Side-chain replacements in a nanobody against an ankyrin repeat protein

The target is an ankyrin repeat domain-containing protein from Gammaproteobacteria.

Target sequence: MTEEFRLLIERGDVEGIRSALAREPVLANRTIRWFLNQENESDPLHFVSDCVGHGWLTNGNEGAIAEALLAHGAAIEGAGDRESPLIASASLSAETVSKVLVEAGAELEATSIFGARALHWAAWVGTPSTVELLVAHNADIEARCSEFGASPLFWAVHGYGPDGPTPKKDQVGVVRVLIGAGASVDTMNKHGLSALELSKHCQNGDMYELLRQSCA

Starting nanobody, numbered sequentially along its chain: QVQLVESGGGLVQAGDSLRVSCAGSGFPVPILESGWFRQAPGKEREFVASINLLGRAKYADSVRGRFTISRDNAESMMYLQMNSLKPEDTAVYYCAARPLLLGTRRISGDYDYWGQGTQVTVSS

Here is the predicted structure of the unmutated complex.
Amino acid sequence: MTEEFRLLIERGDVEGIRSALAREPVLANRTIRWFLNQENESDPLHFVSDCVGHGWLTNGNEGAIAEALLAHGAAIEGAGDRESPLIASASLSAETVSKVLVEAGAELEATSIFGARALHWAAWVGTPSTVELLVAHNADIEARCSEFGASPLFWAVHGYGPDGPTPKKDQVGVVRVLIGAGASVDTMNKHGLSALELSKHCQNGDMYELLRQSCA
Amino acid sequence: QVQLVESGGGLVQAGDSLRVSCAGSGFPVPILESGWFRQAPGKEREFVASINLLGRAKYADSVRGRFTISRDNAESMMYLQMNSLKPEDTAVYYCAARPLLLGTRRISGDYDYWGQGTQVTVSS
């Protein structure tokens, strides 16, 4: 039953999921309907990250669930008519799901709202391990989102600043990874604002100092 | 549990200014976009203004130049400054929030969280 399968994912029940998929492989791609203030639909591989983001799935099994879904034929790019599972996992800080997807060959340069790619979202939310993984798989470290003309480095600094997500994760670590990979600190967005200039608005001087030192 | 609570509504004269506020709490994920909507008696709810996670604001044509949306993410607050108020601005004003959920197909619309509303009345 689709409702039973949804609950297995929400609970992080990997063995229950494997058993269900062995009996009914079509579940790997069957749309999951769920309700939170309105009706929502997700592909199963997306839904794993939705569960992490909403705090329903907390036992650390999300990577194993993504592996089980892929092993039973889940489409790595989902249905293809919306943001990819990789963008979902990157934006929701589902780091082990992102790792499974990248290692399984997920498209790294697919775009989302704002023309943002997985690397922009991972940078914004502050997950250095995911950023490092994407860079190691040759994600474009200088890709510019369409809405703001902003690089992943700019997104990391914005995520560290007062308008970014709370609580903060590790946007400083993301900046170190991107600089180490050769990211430009002075590329300007559509409004003439660079990551370096934006960093002056952070609550303390550590982000600005890190970026300033990279100019030398 | 997610809550959005509006405040600052009231009765004012045409030409006056008023600021309404929206306090948010309980969000499990970052907010992609926050907005203000309004509903006058006998009319459908209409968009007023929104602000996205990177600070880009959008306005309905009927309020552009008179209303300003802003936010204070550290205090989980969103504001709508309403200047040069007209009787046609009379409505219940609702704040709303769109969570950062990418790849999820939403059936009813873009905004998942709604407040209960605050009444703004502009007398002529």

Every structure and binding outcome here comes from computation, with nothing measured.

What would you expect from Gly103→Ser in the binder's CDR3? Expect weaker binding. The glycine backbone hydrogen-bonds to target Glu83, whereas serine loses that bond and only grazes the target. Its neighbours suffer too: binder Leu102 leaves target Ile87, and binder Thr104 loses target Trp34 and Ser42. Even a small side chain seems to unsettle this loop.

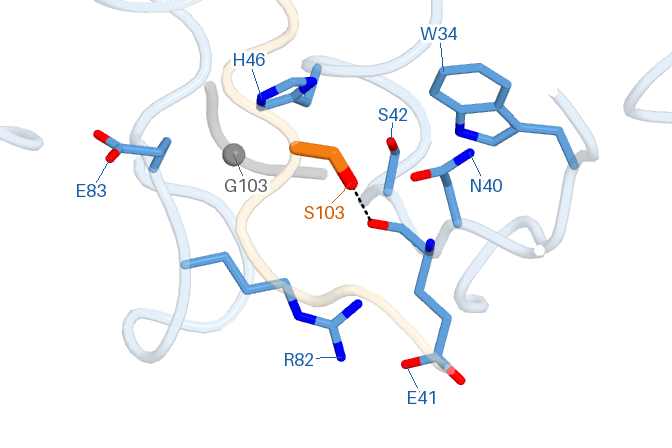
Gly103→Ser near target Glu41, Ser42 and Glu83, with the old residue gray, the new orange and the target's residues blue. In every panel, a dashed line is a polar contact in that particular model; a bond that most other predictions lack is treated as absent in the text.

Does Thr104→Ile, next along CDR3, favour binding or disfavour it? The prediction favours it, and this becomes the working design. Threonine lies against target Trp34 and Asn40 and hydrogen-bonds to Ser42 and Asp50. Isoleucine gives up both bonds but keeps the packing, so a larger nonpolar group beside the tryptophan is probably worth more than the hydroxyl.

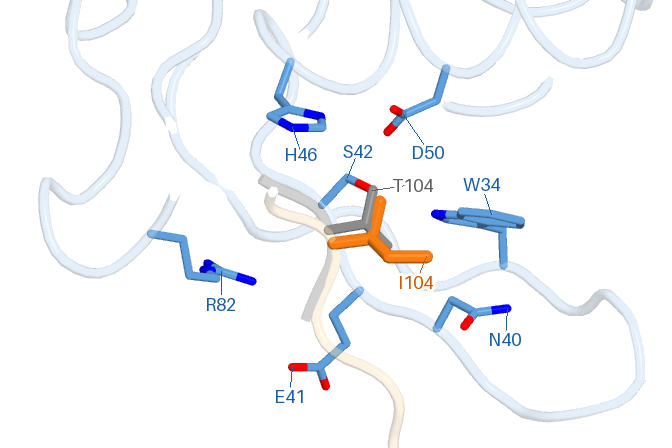
Thr104→Ile among target Trp34, Asn40, Ser42 and Asp50.

Is the design with Arg105→Asn in CDR3 predicted to be the better binder? No, far worse. Arginine pairs with target Glu41 through both a backbone hydrogen bond and a salt bridge, and rests against Arg82. Short, neutral asparagine cannot supply that bridge, a plausible cause, although the design yields no reliable bound structure to inspect.

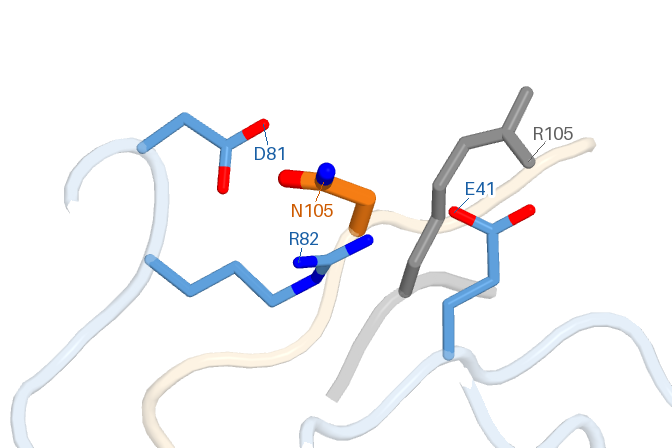
Arg105→Asn laid onto the earlier pose, by target Glu41 and Arg82.

Does Gly103→Arg make the binder stick better? No, computed binding is far worse. The backbone bond to target Glu83 goes again, and arginine merely brushes that residue and His46. Binder residues 105 to 107 also lose contacts with target Glu41 and Gln38. Since both a small and a large replacement do badly, the loop may need glycine's compactness or backbone freedom.

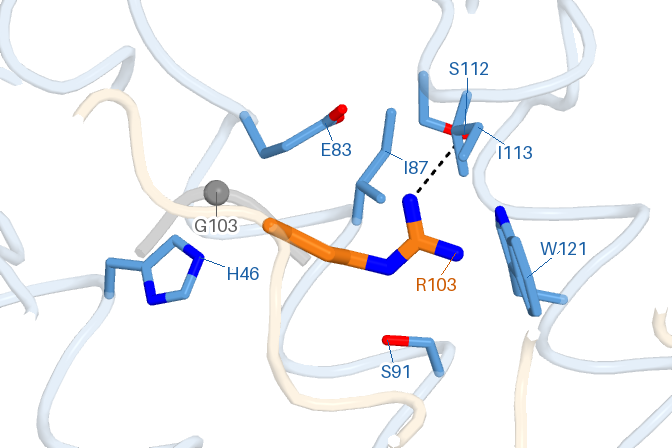
Gly103→Arg near target His46, Glu83 and Ile87.

Is Arg106→His in CDR3 a good idea or a bad one? A bad one, as predicted binding drops sharply. Arginine leans on target Gln38, while histidine finds no lasting partner. Binder Arg105 also loses its backbone bond to target Glu41, and framework Arg71 its salt bridge to target Asp163, suggesting that the whole binder sits differently.

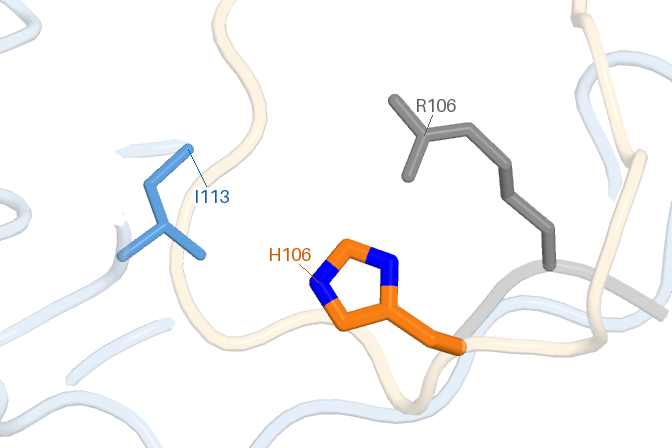
Arg106→His with target Ile113, the old binder laid onto the new pose.

What would you expect from Ile107→Leu in CDR3? Expect roughly unchanged binding, so the working design keeps isoleucine. Both residues pack against target Glu39 and Glu41 and use their backbone to hydrogen-bond with Gln38 and Glu39. Such bonds presumably care little where a side chain branches.

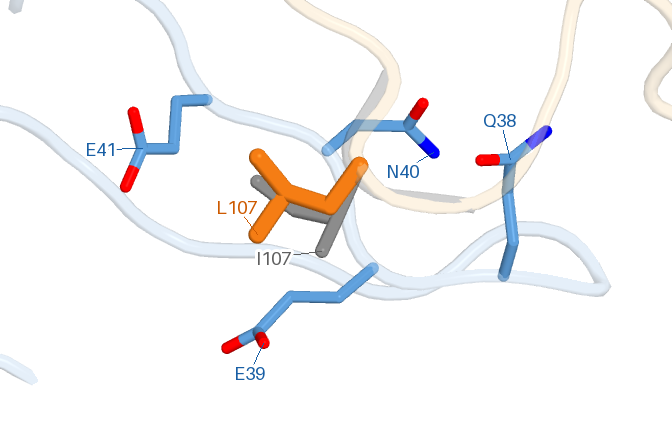
Ile107→Leu beside target Gln38, Glu39 and Glu41.

Does Leu53→Val in CDR2 favour binding or disfavour it? It strongly disfavours predicted binding. Leucine nestles among target Phe114, Trp121 and Trp124. Valine is also nonpolar but may be too short to fill this aromatic patch. That remains a guess, because the new design cannot be placed on the target with confidence.

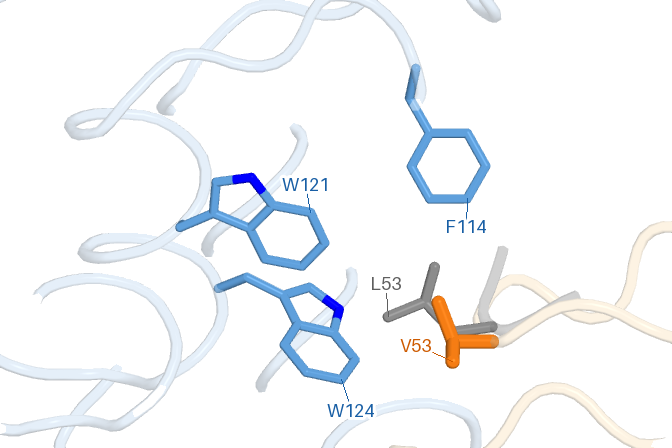
Leu53→Val laid onto the earlier pose, by target Phe114, Trp121 and Trp124.

Is Pro28→Lys/Ile107→Leu predicted to give the better binder? Yes, and both replacements enter the working design. In CDR1, lysine touches target His54 as proline does. Binder Leu107 keeps isoleucine's contacts, and binder Leu54 gains packing against target Phe114. Because Ile107→Leu alone makes little difference, the gain probably depends on position 28, perhaps through relaxing proline's hold on the backbone.

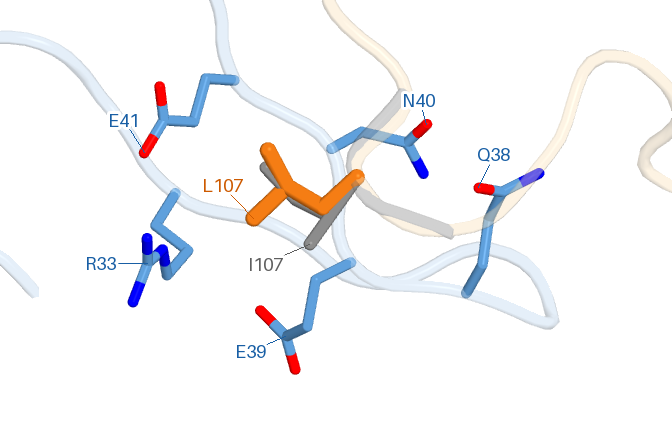
The Ile107→Leu part of the pair, beside target Gln38, Glu39 and Glu41.

Does Pro99→Leu, early in CDR3, make the binder stick better? Yes, modelled binding improves, and the working design takes it up. Proline has no persistent target contact, while leucine lightly touches target Leu36 and His54. Binder Val29 now reaches His54 too, although binder Asp112 loses a hydrogen bond to target Gln38. These small shifts hardly explain the gain, and a freer backbone may contribute.

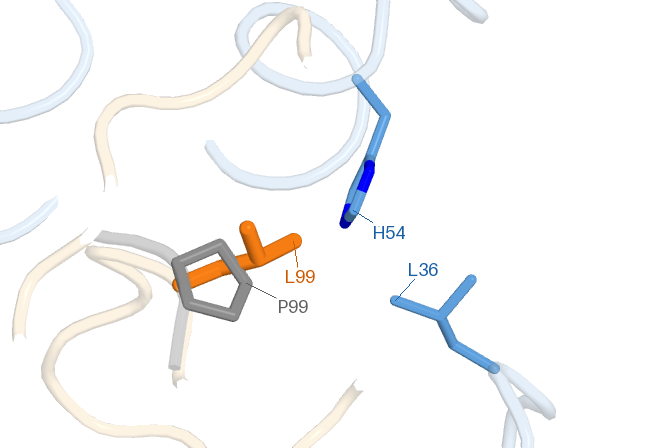
Pro99→Leu near target Leu36 and His54.

Is Ser108→Asn in CDR3 a good idea or a bad one? Neither, really: predicted binding holds steady, and serine stays. Each residue lies against target Gln38 and hydrogen-bonds to it through the backbone, so the added amide appears to offer nothing new.

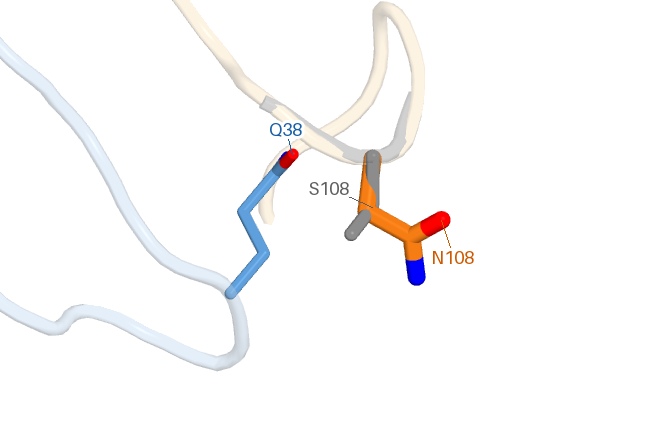
Ser108→Asn beside target Gln38.

What would you expect from Lys28→Ser/Leu53→Trp, in CDR1 and CDR2? Expect much weaker binding. Serine trades lysine's glancing contacts for a hydrogen bond to the backbone of target Gly53. Tryptophan keeps target Phe114 and Trp124 and reaches Trp155 and His158, but leaves Trp121. Meanwhile binder Leu32, Asn52 and Leu54 all lose Phe114. The bulky ring may push its neighbours away, though neither replacement is tested alone.

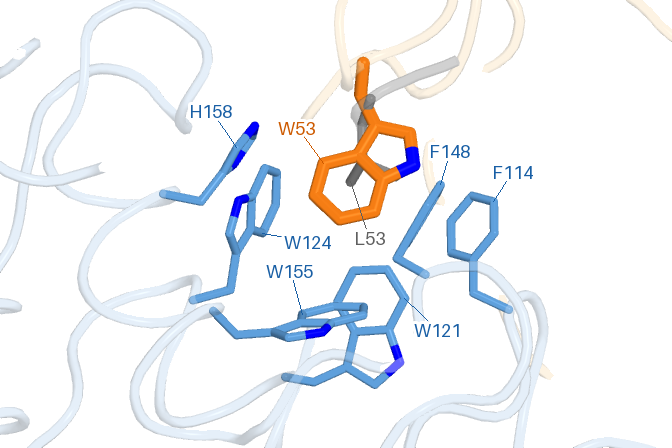
The Leu53→Trp part of the pair, among target Phe114, Trp121, Trp124, Trp155 and His158.

Does Arg105→Tyr/Tyr113→Leu, both in CDR3, favour binding or disfavour it? The prediction disfavours it heavily. In the working design, Arg105 forms its salt bridge with target Glu41, and Tyr113 covers target Leu36 and Asn37. No trustworthy complex emerges for the pair. Losing the charge would fit the result with asparagine at 105, but the share due to position 113 is unknown.

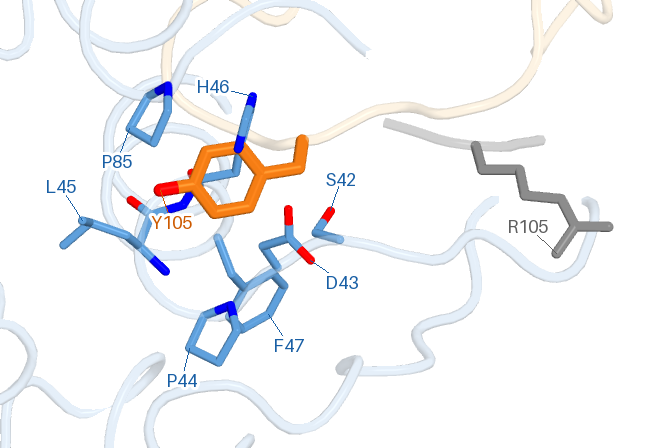
Arg105→Tyr laid onto the earlier pose, near target Ser42, Asp43 and His46.

Is the design with Leu100→Trp in CDR3 predicted to be the better binder? No, far worse. Leucine sits against target Ser91 and Trp121. The tryptophan design has no dependable pose, so we can only suspect that the large, rigid ring is hard to accommodate without disturbing the loop.

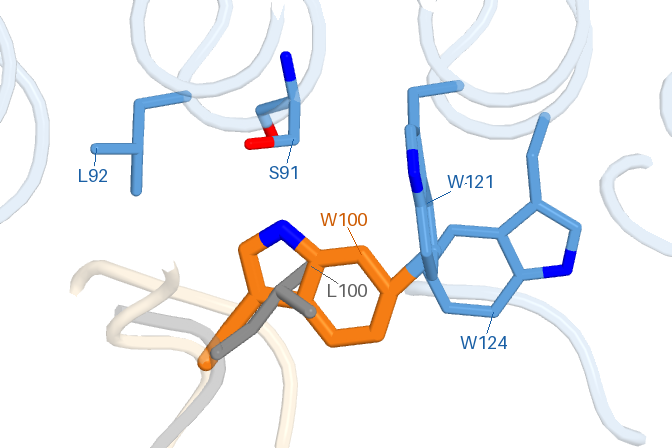
Leu100→Trp near target Ser91, Leu92 and Trp121.

Does Lys28→Tyr in CDR1 make the binder stick better? No, computed binding stays about level, and lysine is retained. Lysine only skims target Gly53, His54 and Gly55. Tyrosine packs against the first two and hydrogen-bonds to His54, but binder Val29 loses that histidine, perhaps cancelling the benefit. Lysine's charge therefore seems dispensable.

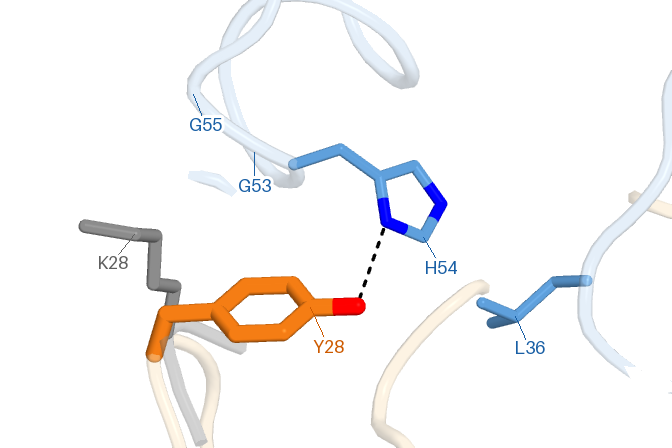
Lys28→Tyr beside target Gly53, His54 and Gly55.

Is Leu100→Trp/Leu102→Ser in CDR3 a good idea or a bad one? A bad one, with a steep fall in predicted binding. Tryptophan keeps target Ser91 and Trp121, adds Glu83, Leu92 and Ile113, and hydrogen-bonds to Ser91. Serine gives up leucine's packing against target Glu83, Ile87 and Trp121, instead touching Ala88 and bonding through its backbone to His46. Further along, binder Leu107 and Ser108 lose backbone bonds to target Glu39 and Gln38. The ring apparently gains contacts while the rest of the loop loosens, and Leu102→Ser cannot be judged separately.

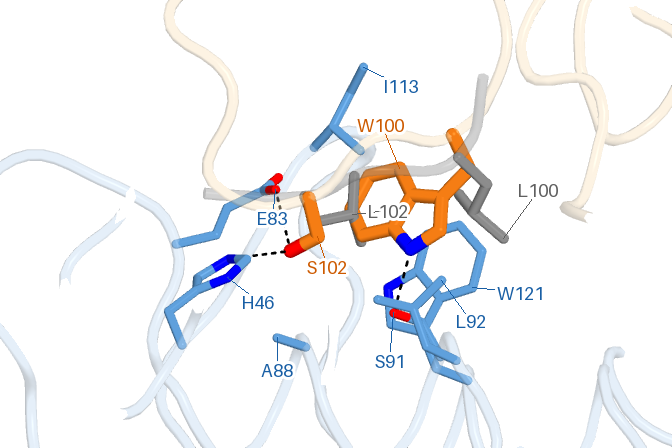
Leu100→Trp/Leu102→Ser among target His46, Glu83, Ala88, Ser91 and Trp121.

The best design overall carries Pro28→Lys/Pro99→Leu/Thr104→Ile/Ile107→Leu. It is predicted to bind far better than the start, with a confidently modelled interface.

Its sequence: QVQLVESGGGLVQAGDSLRVSCAGSGFKVPILESGWFRQAPGKEREFVASINLLGRAKYADSVRGRFTISRDNAESMMYLQMNSLKPEDTAVYYCAARLLLLGIRRLSGDYDYWGQGTQVTVSS

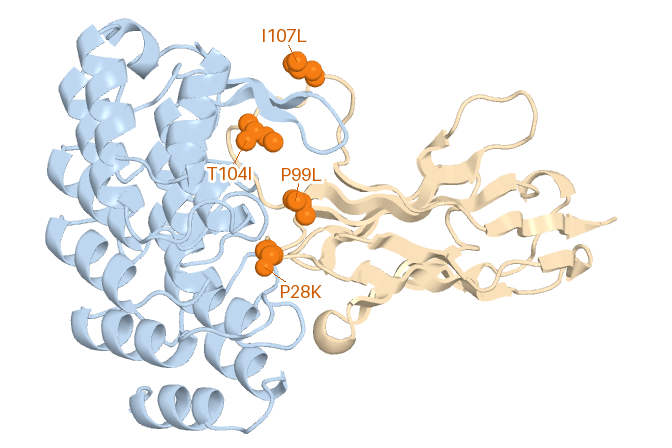
The final complex, with the target pale blue, the binder pale orange and the side chains that differ from the start as orange spheres.

So what does this target want from a binder? The predictions favour medium-sized nonpolar side chains against its aromatic surface: leucine at binder position 53 against target Phe114, Trp121 and Trp124, leucine at 100 against Trp121, and isoleucine at 104 beside Trp34. Binder Leu32, Leu54 and Leu102 extend this packing, though none is replaced on its own.

They also favour a CDR3 whose backbone bonds along target Asn37 to Glu41, with glycine at binder position 103 and arginines at 105 and 106. Positions 107 and 108 tolerate the conservative replacements tried, leucine is preferred over proline at 99, and lysine or tyrosine serves at 28. The predictions count against shrinking Leu53, placing tryptophan at 100 and possibly 53, giving position 103 a side chain, and buying new local contacts at the cost of the loop's backbone hydrogen bonds.